Side-chain replacements in a nanobody against a secreted protein

The binder covers a patch of β-strand on its target, a secreted protein. Valine, phenylalanine and threonine side chains line this patch, and the surrounding loops supply prolines, serines, aspartates and exposed backbone. The binder is a 120-residue nanobody (VHH) that meets this surface with its three CDR loops and part of its framework. All structures and binding effects described here are computed, and none is measured.

Target sequence: MRMRRSLAAGLGAVTLLLALPASPASAADGEFRYRYVGTGGINLNGRLTDPESGVCIDIPETEGNNFPALAPQNLTDSAATVFLEAHCDGDVFFVMPPGRRLGDRLRFRSVVFS

Starting binder: QVKLQQSGGGLVQPGGSLRLSCAASESIFGLILMGWYRQAPGNQRELVATIDRPGDTYYADSVKGRFTISRDNAKNTVYLQMNNLEPGDTAVYYCNLLRRVGSSVIAQYWGQGTQVTVSS

Folding the sequences together gives this model.
């Protein structure tokens, strides 16, 4: 869900027009893609579709003793911040603007979209 | 609870400049990212610029070289200096703050919106 509507209107010079609210997006629009290590050490493709905005998302294939994910691609309309640790913890993070792609050297276990 | 108060918009002719401000109501602990989005009528919201905790910046291609994001930590304020404005920059501009407020707890805040109108 994104701002749609309106502010309000092209009412010319009417200063009363814009009492309208900000419309925060509830989800990023698009896909966030990554690779993860599956059974047998094989790299596989993962994705998050239209991920919820403003909340930490743990990458499901990295839970437990699994390796971190790698090679993220932010194909959403929002900034994506990837964290080395699960639960968006710690100070090791990288901000990915829309369209940004990173290689195998970036490792991460969680992400938040803004 | 942090609140974001925006100011600085208005009506300007093409080629003009405006500076938008977004002041947080208190010092921001756990800052990850601050930024500006904009939305014109009938369009989806577009990311315009961001500045992260270390001070690294991003700009959308449509505004590179014309807009500058900056932060004044003492005032808990982020700015968007907009130069050489074009009619296509007409939109409501929203500031955004992303921070960690506790272990595994992320919070996102939006300002109220500021109208920018570029018209001859």

Numbering runs sequentially along each chain and follows no antibody scheme. Each step is compared with the reference, the best design so far, which is initially the starting binder. Replacements are always in the binder, and because they come in pairs, an outcome belongs to the pair.

Step 1. P54→F in CDR2 accompanies S103→R in CDR3. P54 has no lasting target contact, and S103 only grazes target D89. The pair is predicted to boost affinity and becomes the reference. F54 rests against target F93, while R103 still only grazes D89. Binder R45 gains a salt bridge to target D77 and a hydrogen bond to S78, and binder L47 reaches target P97. The meeting of two aromatic rings is a plausible source of the gain.

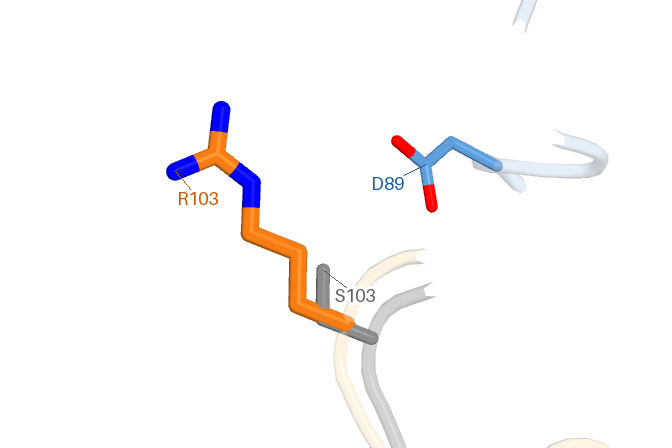
S103→R near target D89, with the old side chain gray, the new one orange and target residues blue, as in all the close-ups. The close-ups each come from a single predicted structure, whose polar contacts are dashed; a bond that most other predictions lack is treated as absent in the text.

Step 2. Y58→S in CDR2 is paired with L98→F in CDR3. Y58 lies against target P97, and L98 against target V112 and S114. The model says the pair greatly weakens the interface, and the reference stands. No reliable bound arrangement emerges. Serine may give up useful ring packing on proline, and phenylalanine may fit poorly in the leucine's place.

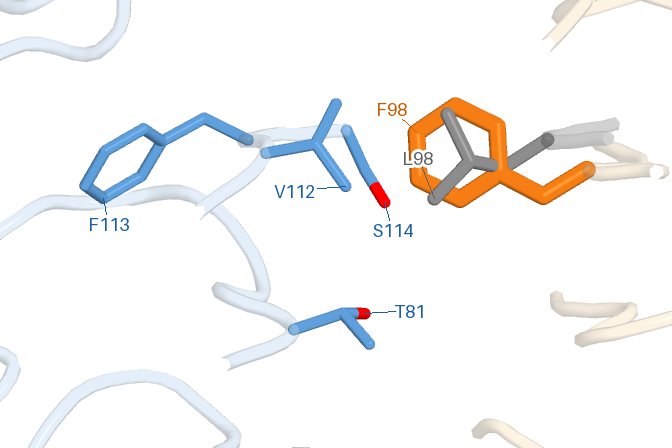
L98→F with target T81, V112, F113 and S114.

Step 3. R53→G in CDR2 is combined with Q108→L in CDR3. R53 forms a salt bridge with target D91 and touches F93. Q108 hydrogen-bonds to target S53 and touches G54 and S114. Predicted binding, given these replacements, drops sharply, and the pair is discarded. The binder cannot be placed with confidence, so contacts offer no explanation. One possibility is that glycine makes CDR2 too flexible.

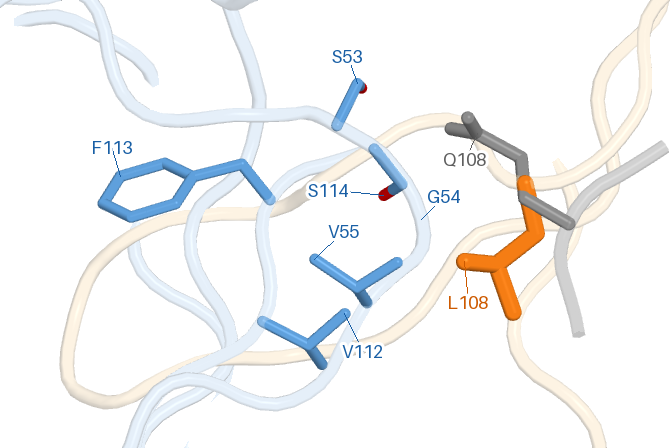
Q108→L, overlaid on the reference pose, with target S53, G54 and S114.

Step 4. L98→W and I106→F both enlarge CDR3 side chains. L98 contacts target V112 and S114, and I106 contacts target C88. The replacements are predicted to compromise affinity severely and are not kept. The complex has no dependable geometry. Two rigid aromatic groups may crowd a space suited to smaller aliphatic ones.

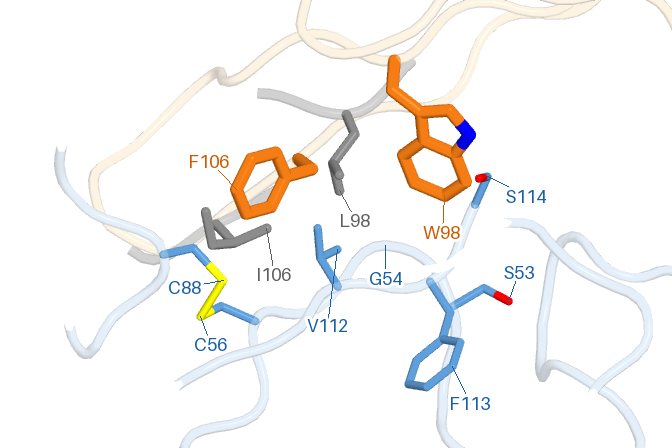
L98→W and I106→F with target C56, C88, V112 and S114.

Step 5. L98→I comes with A107→P, also in CDR3. L98 sits against target V112 and S114, while A107 brushes target G54. According to the model, the interface becomes much weaker, so the reference is unchanged. Again no trustworthy pose results. Isoleucine matches leucine in size but branches closer to the backbone, and proline removes a backbone NH. Either could disturb the loop.

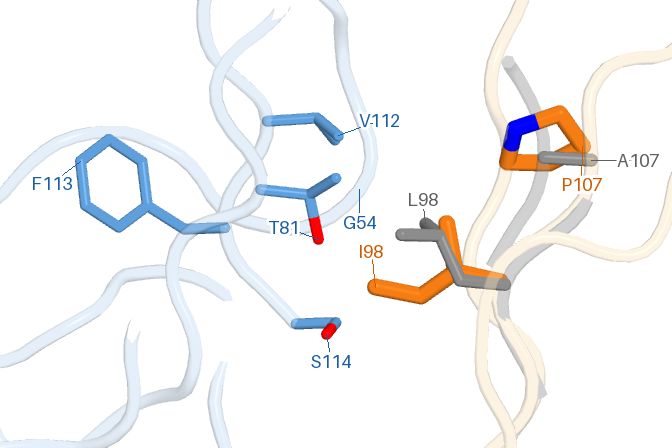
L98→I and A107→P, overlaid on the reference pose, with target G54, V112 and S114.

Step 6. R100→G and S104→F alter two polar CDR3 residues. R100 hydrogen-bonds to the backbone of target C88 and G90 and lies against D89. S104 touches target H87 and bonds to D89 through both its backbone and its side chain. Binding is expected to fall steeply, and neither replacement is retained. The binder's position is left uncertain. Neither new residue can donate a side-chain hydrogen bond, which probably loosens the hold on this acidic loop.

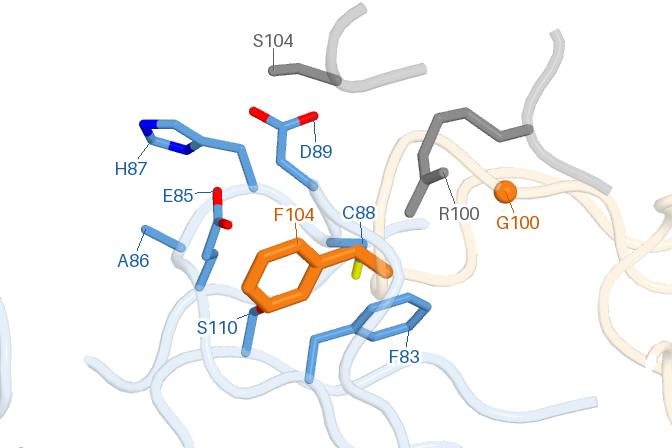
R100→G and S104→F, overlaid on the reference pose, with target H87, C88 and D89.

Step 7. L33→S in CDR1 joins R100→Y. L33 touches target V95, and R100 engages the target loop from C88 to G90. The pair carries a large predicted cost in affinity and is set aside. S33 scarcely reaches V95. Y100 keeps both backbone hydrogen bonds but leans on C88 in place of D89. Binder Y37 loses its contact with target S78 and its bond to the S114 backbone, and binder R45 loses its salt bridge to target D77. Removing positive charge beside D89, or putting a hydroxyl beside V95, may be responsible.

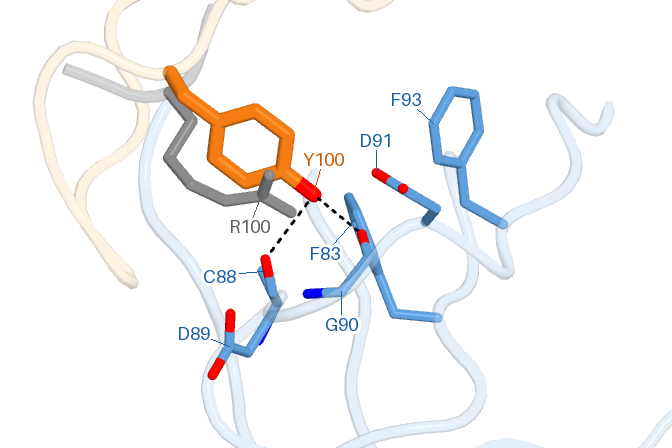
R100→Y with target F83, C88, D89 and G90.

Step 8. L33→V and R53→A shorten side chains in CDR1 and CDR2. L33 contacts target V95, and R53 pairs with target D91 while touching F93. The model indicates a stronger interface, and this design becomes the reference. V33 keeps the V95 contact, whereas A53 barely reaches F93. Binder I32 picks up contact with target T81, and binder L98 loses contact with target S114. The D91 salt bridge thus appears dispensable, and smaller side chains may let the loops settle against the strands.

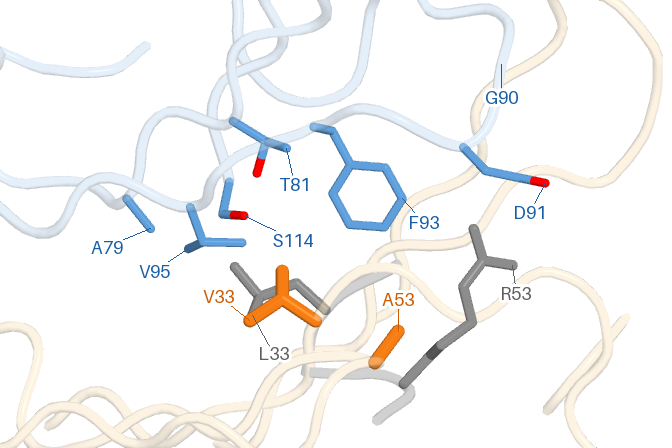
L33→V and R53→A with target T81, D91, F93 and V95.

Step 9. Y58→M is made together with R100→K. Y58 rests on target P97, and R100 contacts target C88, G90 and D89. Modelled binding drops markedly, and the reference stays. M58 still touches P97, and K100 keeps the backbone bonds but no longer lies against D89. Binder S104 and Q108 lose side-chain hydrogen bonds to target D89 and S53, respectively. New contacts, including a salt bridge from binder R103 to D89, do not compensate. Since hydrophobicity and charge are preserved, the flat shape of the tyrosine ring or of arginine's guanidinium group may matter.

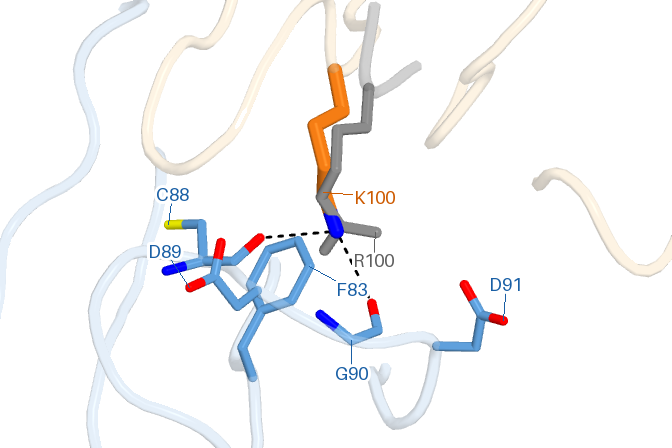
R100→K with target C88, D89 and G90.

Step 10. D52→E in CDR2 accompanies L98→T. D52 grazes target V95, and L98 now contacts target V112 alone. These replacements are predicted to reduce affinity greatly and are dropped. No credible pose is found. Threonine offers V112 less nonpolar surface, while glutamate may push a charge toward V95.

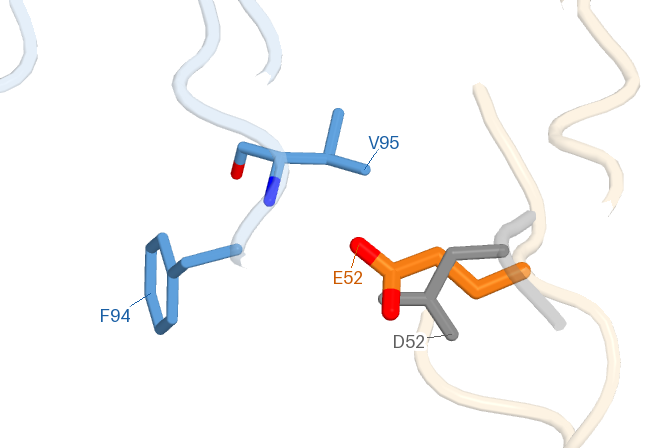
D52→E, overlaid on the reference pose, with target F94 and V95.

Step 11. T57→I in CDR2 is paired with Q108→L. T57 makes no persistent target contact, while Q108 bonds to target S53 and touches G54 and S114. The model says the pair strengthens the interface, making it the new reference. I57 remains out of contact, and L108 fits against all three of glutamine's partners without the hydrogen bond. Binder N96 gains a bond to the backbone of target S114, and binder L98 regains contact with that residue. Better packing around S114 is a likely reason. In hindsight, R53→G is the stronger suspect in step 3.

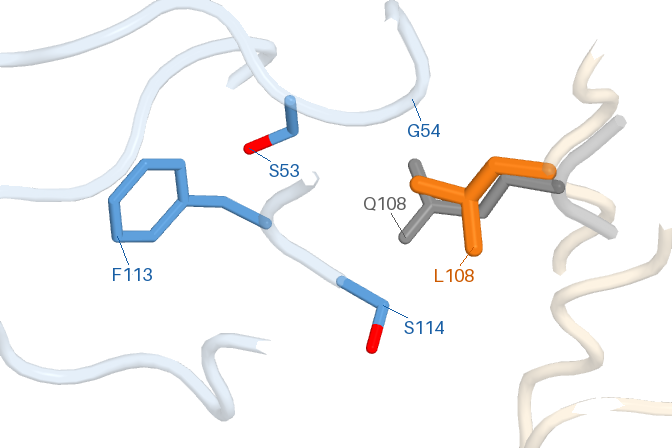
Q108→L with target S53, G54, F113 and S114.

Step 12. F29→S in CDR1 is combined with F54→Y. F29 has no regular target contact, and F54 lies against target F93. Predicted binding stays about level, so the reference is retained. S29 likewise makes no lasting contact. Y54 keeps the F93 packing and adds a hydrogen bond to the backbone of target D91. That bond may only repay the cost of taking the hydroxyl out of water.

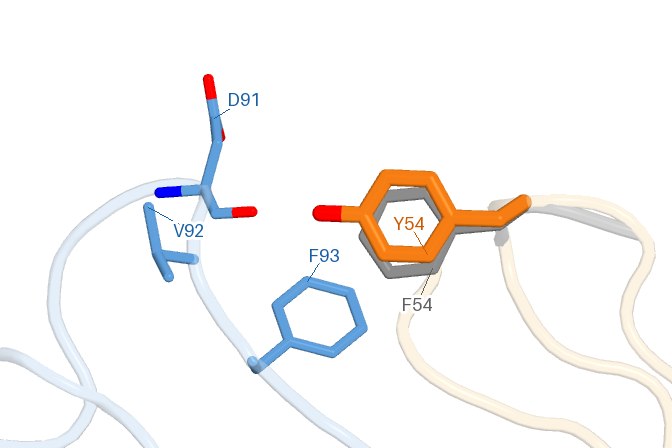
F54→Y with target D91, V92 and F93.

Step 13. V33→A is paired with F54→Y. V33 touches target V95, and F54 touches target F93. The pair is expected to leave affinity roughly unchanged and is not adopted. Y54 again bonds to the D91 backbone and contacts F93, while A33 hardly meets V95. Close packing at position 33 therefore seems optional, and its loss alone is unlikely to explain step 7.

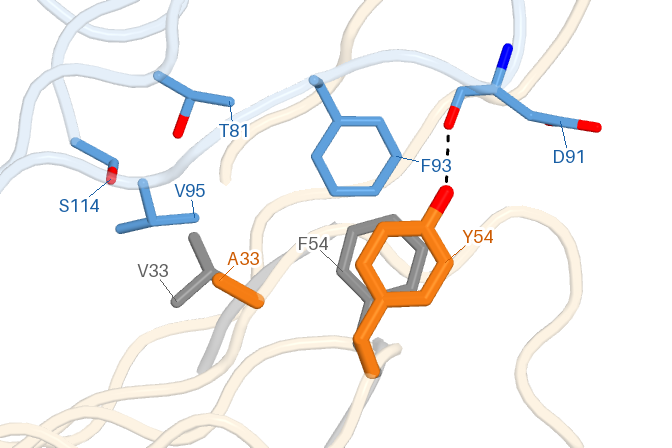
V33→A and F54→Y with target D91, F93 and V95.

Step 14. R100→Y comes with I106→E. R100 bonds to the backbone of target C88 and G90 beside D89, and I106 rests on C88. In the model the interface weakens greatly, and the reference holds. The binder shifts, Y100 keeps only the G90 bond, and E106 has no stable contact. Binder S104 loses both bonds to target D89, and binder I32 leaves target T81. Removing a positive charge and adding a negative one probably suits this acidic loop poorly.

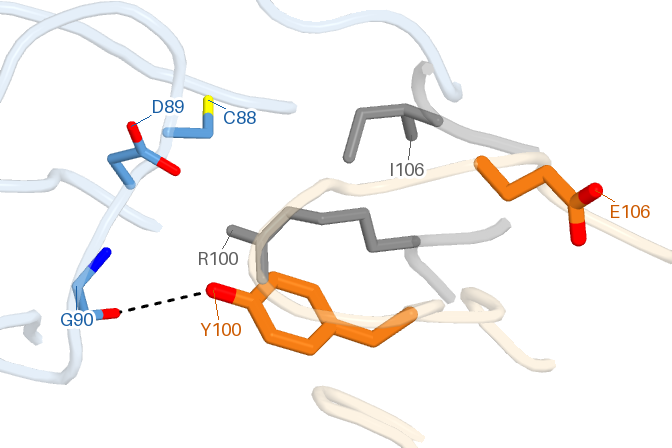
R100→Y and I106→E with target C88, D89 and G90, the old binder overlaid on the new pose.

Step 15. Y58→L accompanies L108→N. Y58 contacts target P97, and L108 spans target S53, G54 and S114. Computed binding falls sharply, and the pair is discarded. L58 touches both V95 and P97, but N108 no longer reaches S53. Binder Y37 and N96 lose their bonds to the S114 backbone, although N96 gains one to its side chain, and binder L47 leaves target A79. The missing ring at 58 or poorer filling at 108 may unsettle the packing around S114.

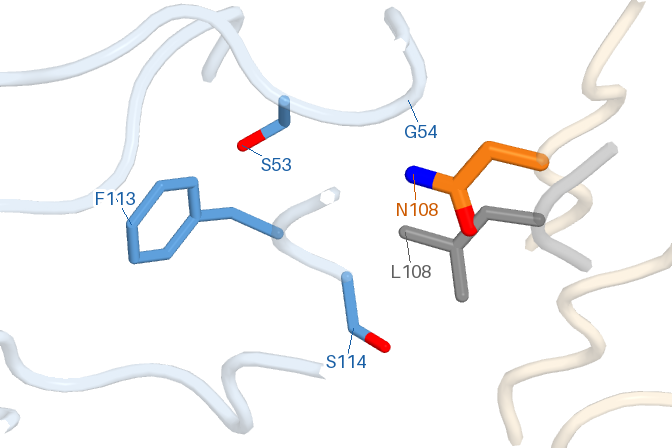
L108→N with target S53, G54, F113 and S114.

Step 16. I32→D in CDR1 joins L108→P. I32 sits against target T81 and F93, and L108 against target S53, G54 and S114. The replacements are predicted to impair affinity severely and are not carried forward. The binding geometry is unresolved. Aspartate would bring charge onto a largely nonpolar strand surface, and proline could distort the end of CDR3.

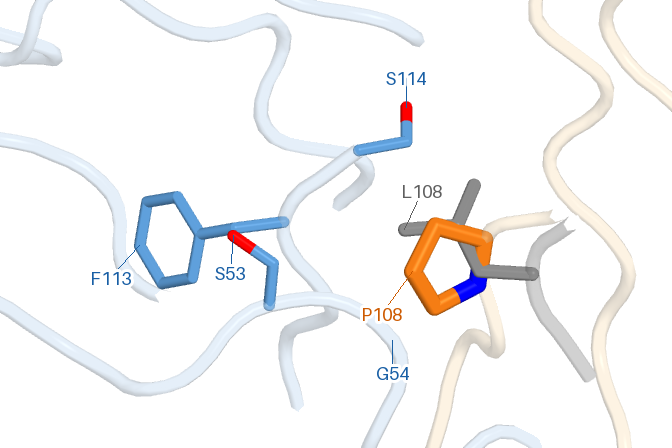
L108→P, overlaid on the reference pose, with target S53, G54 and S114.

Step 17. D52→Q and F54→L both lie in CDR2. D52 brushes target V95, and F54 rests on target F93. The model finds the interface about as strong as before, and the reference remains. Q52 now packs against V95, while L54 makes no consistent contact. Binder I32 leaves target T81, but binder Q44 and Y94 reach target D77 and A22, respectively. The gains may offset the losses, and an aromatic ring at 54 appears not to be essential.

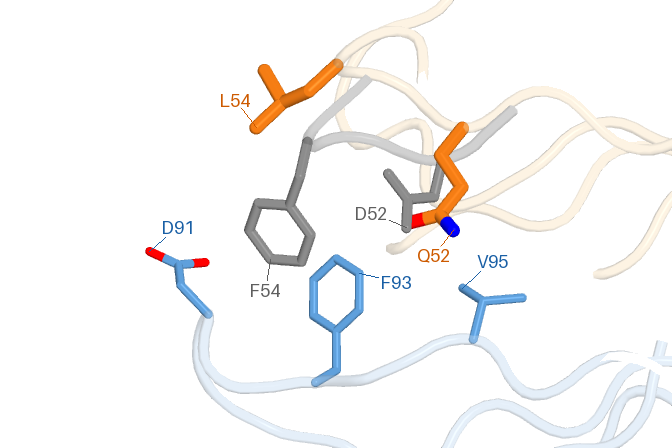
D52→Q and F54→L with target D91, F93 and V95.

Step 18. R100→I and L108→V introduce β-branched residues into CDR3. R100 engages target C88, D89 and G90, and L108 covers target S53, G54 and S114. Predicted binding drops steeply, and the reference is kept. I100 only skims F83 and G90, and V108 touches G54 alone. Binder Y37 and N96 lose their bonds to the S114 backbone, and a new salt bridge from binder R103 to target D89 does not make up the loss. Isoleucine cannot supply arginine's hydrogen bonds, and valine is probably too short.

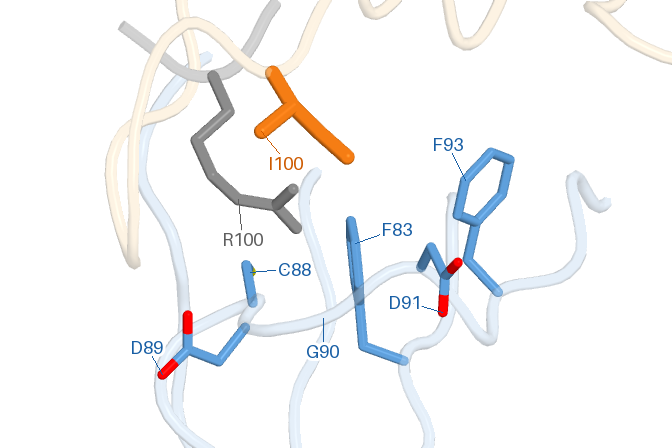
R100→I with target F83, C88, D89 and G90.

The best design overall is the reference established in step 11. It carries L33→V, R53→A, P54→F, T57→I, S103→R and Q108→L. Its interface is modelled with confidence, and it is predicted to bind far better than the starting binder.

Final binder: QVKLQQSGGGLVQPGGSLRLSCAASESIFGLIVMGWYRQAPGNQRELVATIDAFGDIYYADSVKGRFTISRDNAKNTVYLQMNNLEPGDTAVYYCNLLRRVGRSVIALYWGQGTQVTVSS

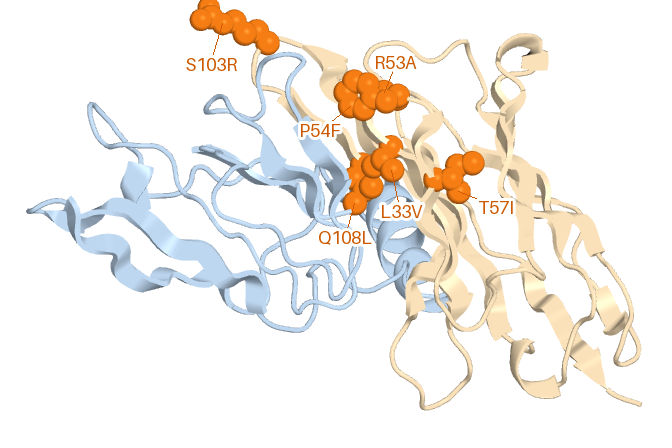
The whole final complex, with the target pale blue, the binder pale orange and side chains that differ from the start shown as orange spheres.

The predictions favor a binder that combines nonpolar packing on the target's strands with hydrogen bonds to its loops. In CDR3 they favor arginine at 100 and serine at 104 facing target C88 to G90, isoleucine at 106 against C88, leucine at 98 against V112, and leucine at 108 across S53, G54 and S114. They also favor tyrosine at 58 on target P97. Every pair that replaces L98, R100 or Y58 fares far worse, even with similar side chains, although no step isolates these positions. Binder Y37 and N96 bond to the backbone of target S114, and framework residues Q44, R45, L47 and W110 complete the interface, though none of these is varied.

The edge facing target F93 and V95 appears more tolerant. Here the predictions favor keeping isoleucine at 32, with valine or alanine at 33, alanine at 53, and phenylalanine or tyrosine at 54, where leucine also serves alongside Q52. They weigh against glycine at 53, proline at 107 or 108, acidic residues at 32 or 106, and bulky aromatics at 98, 100, 104 or 106.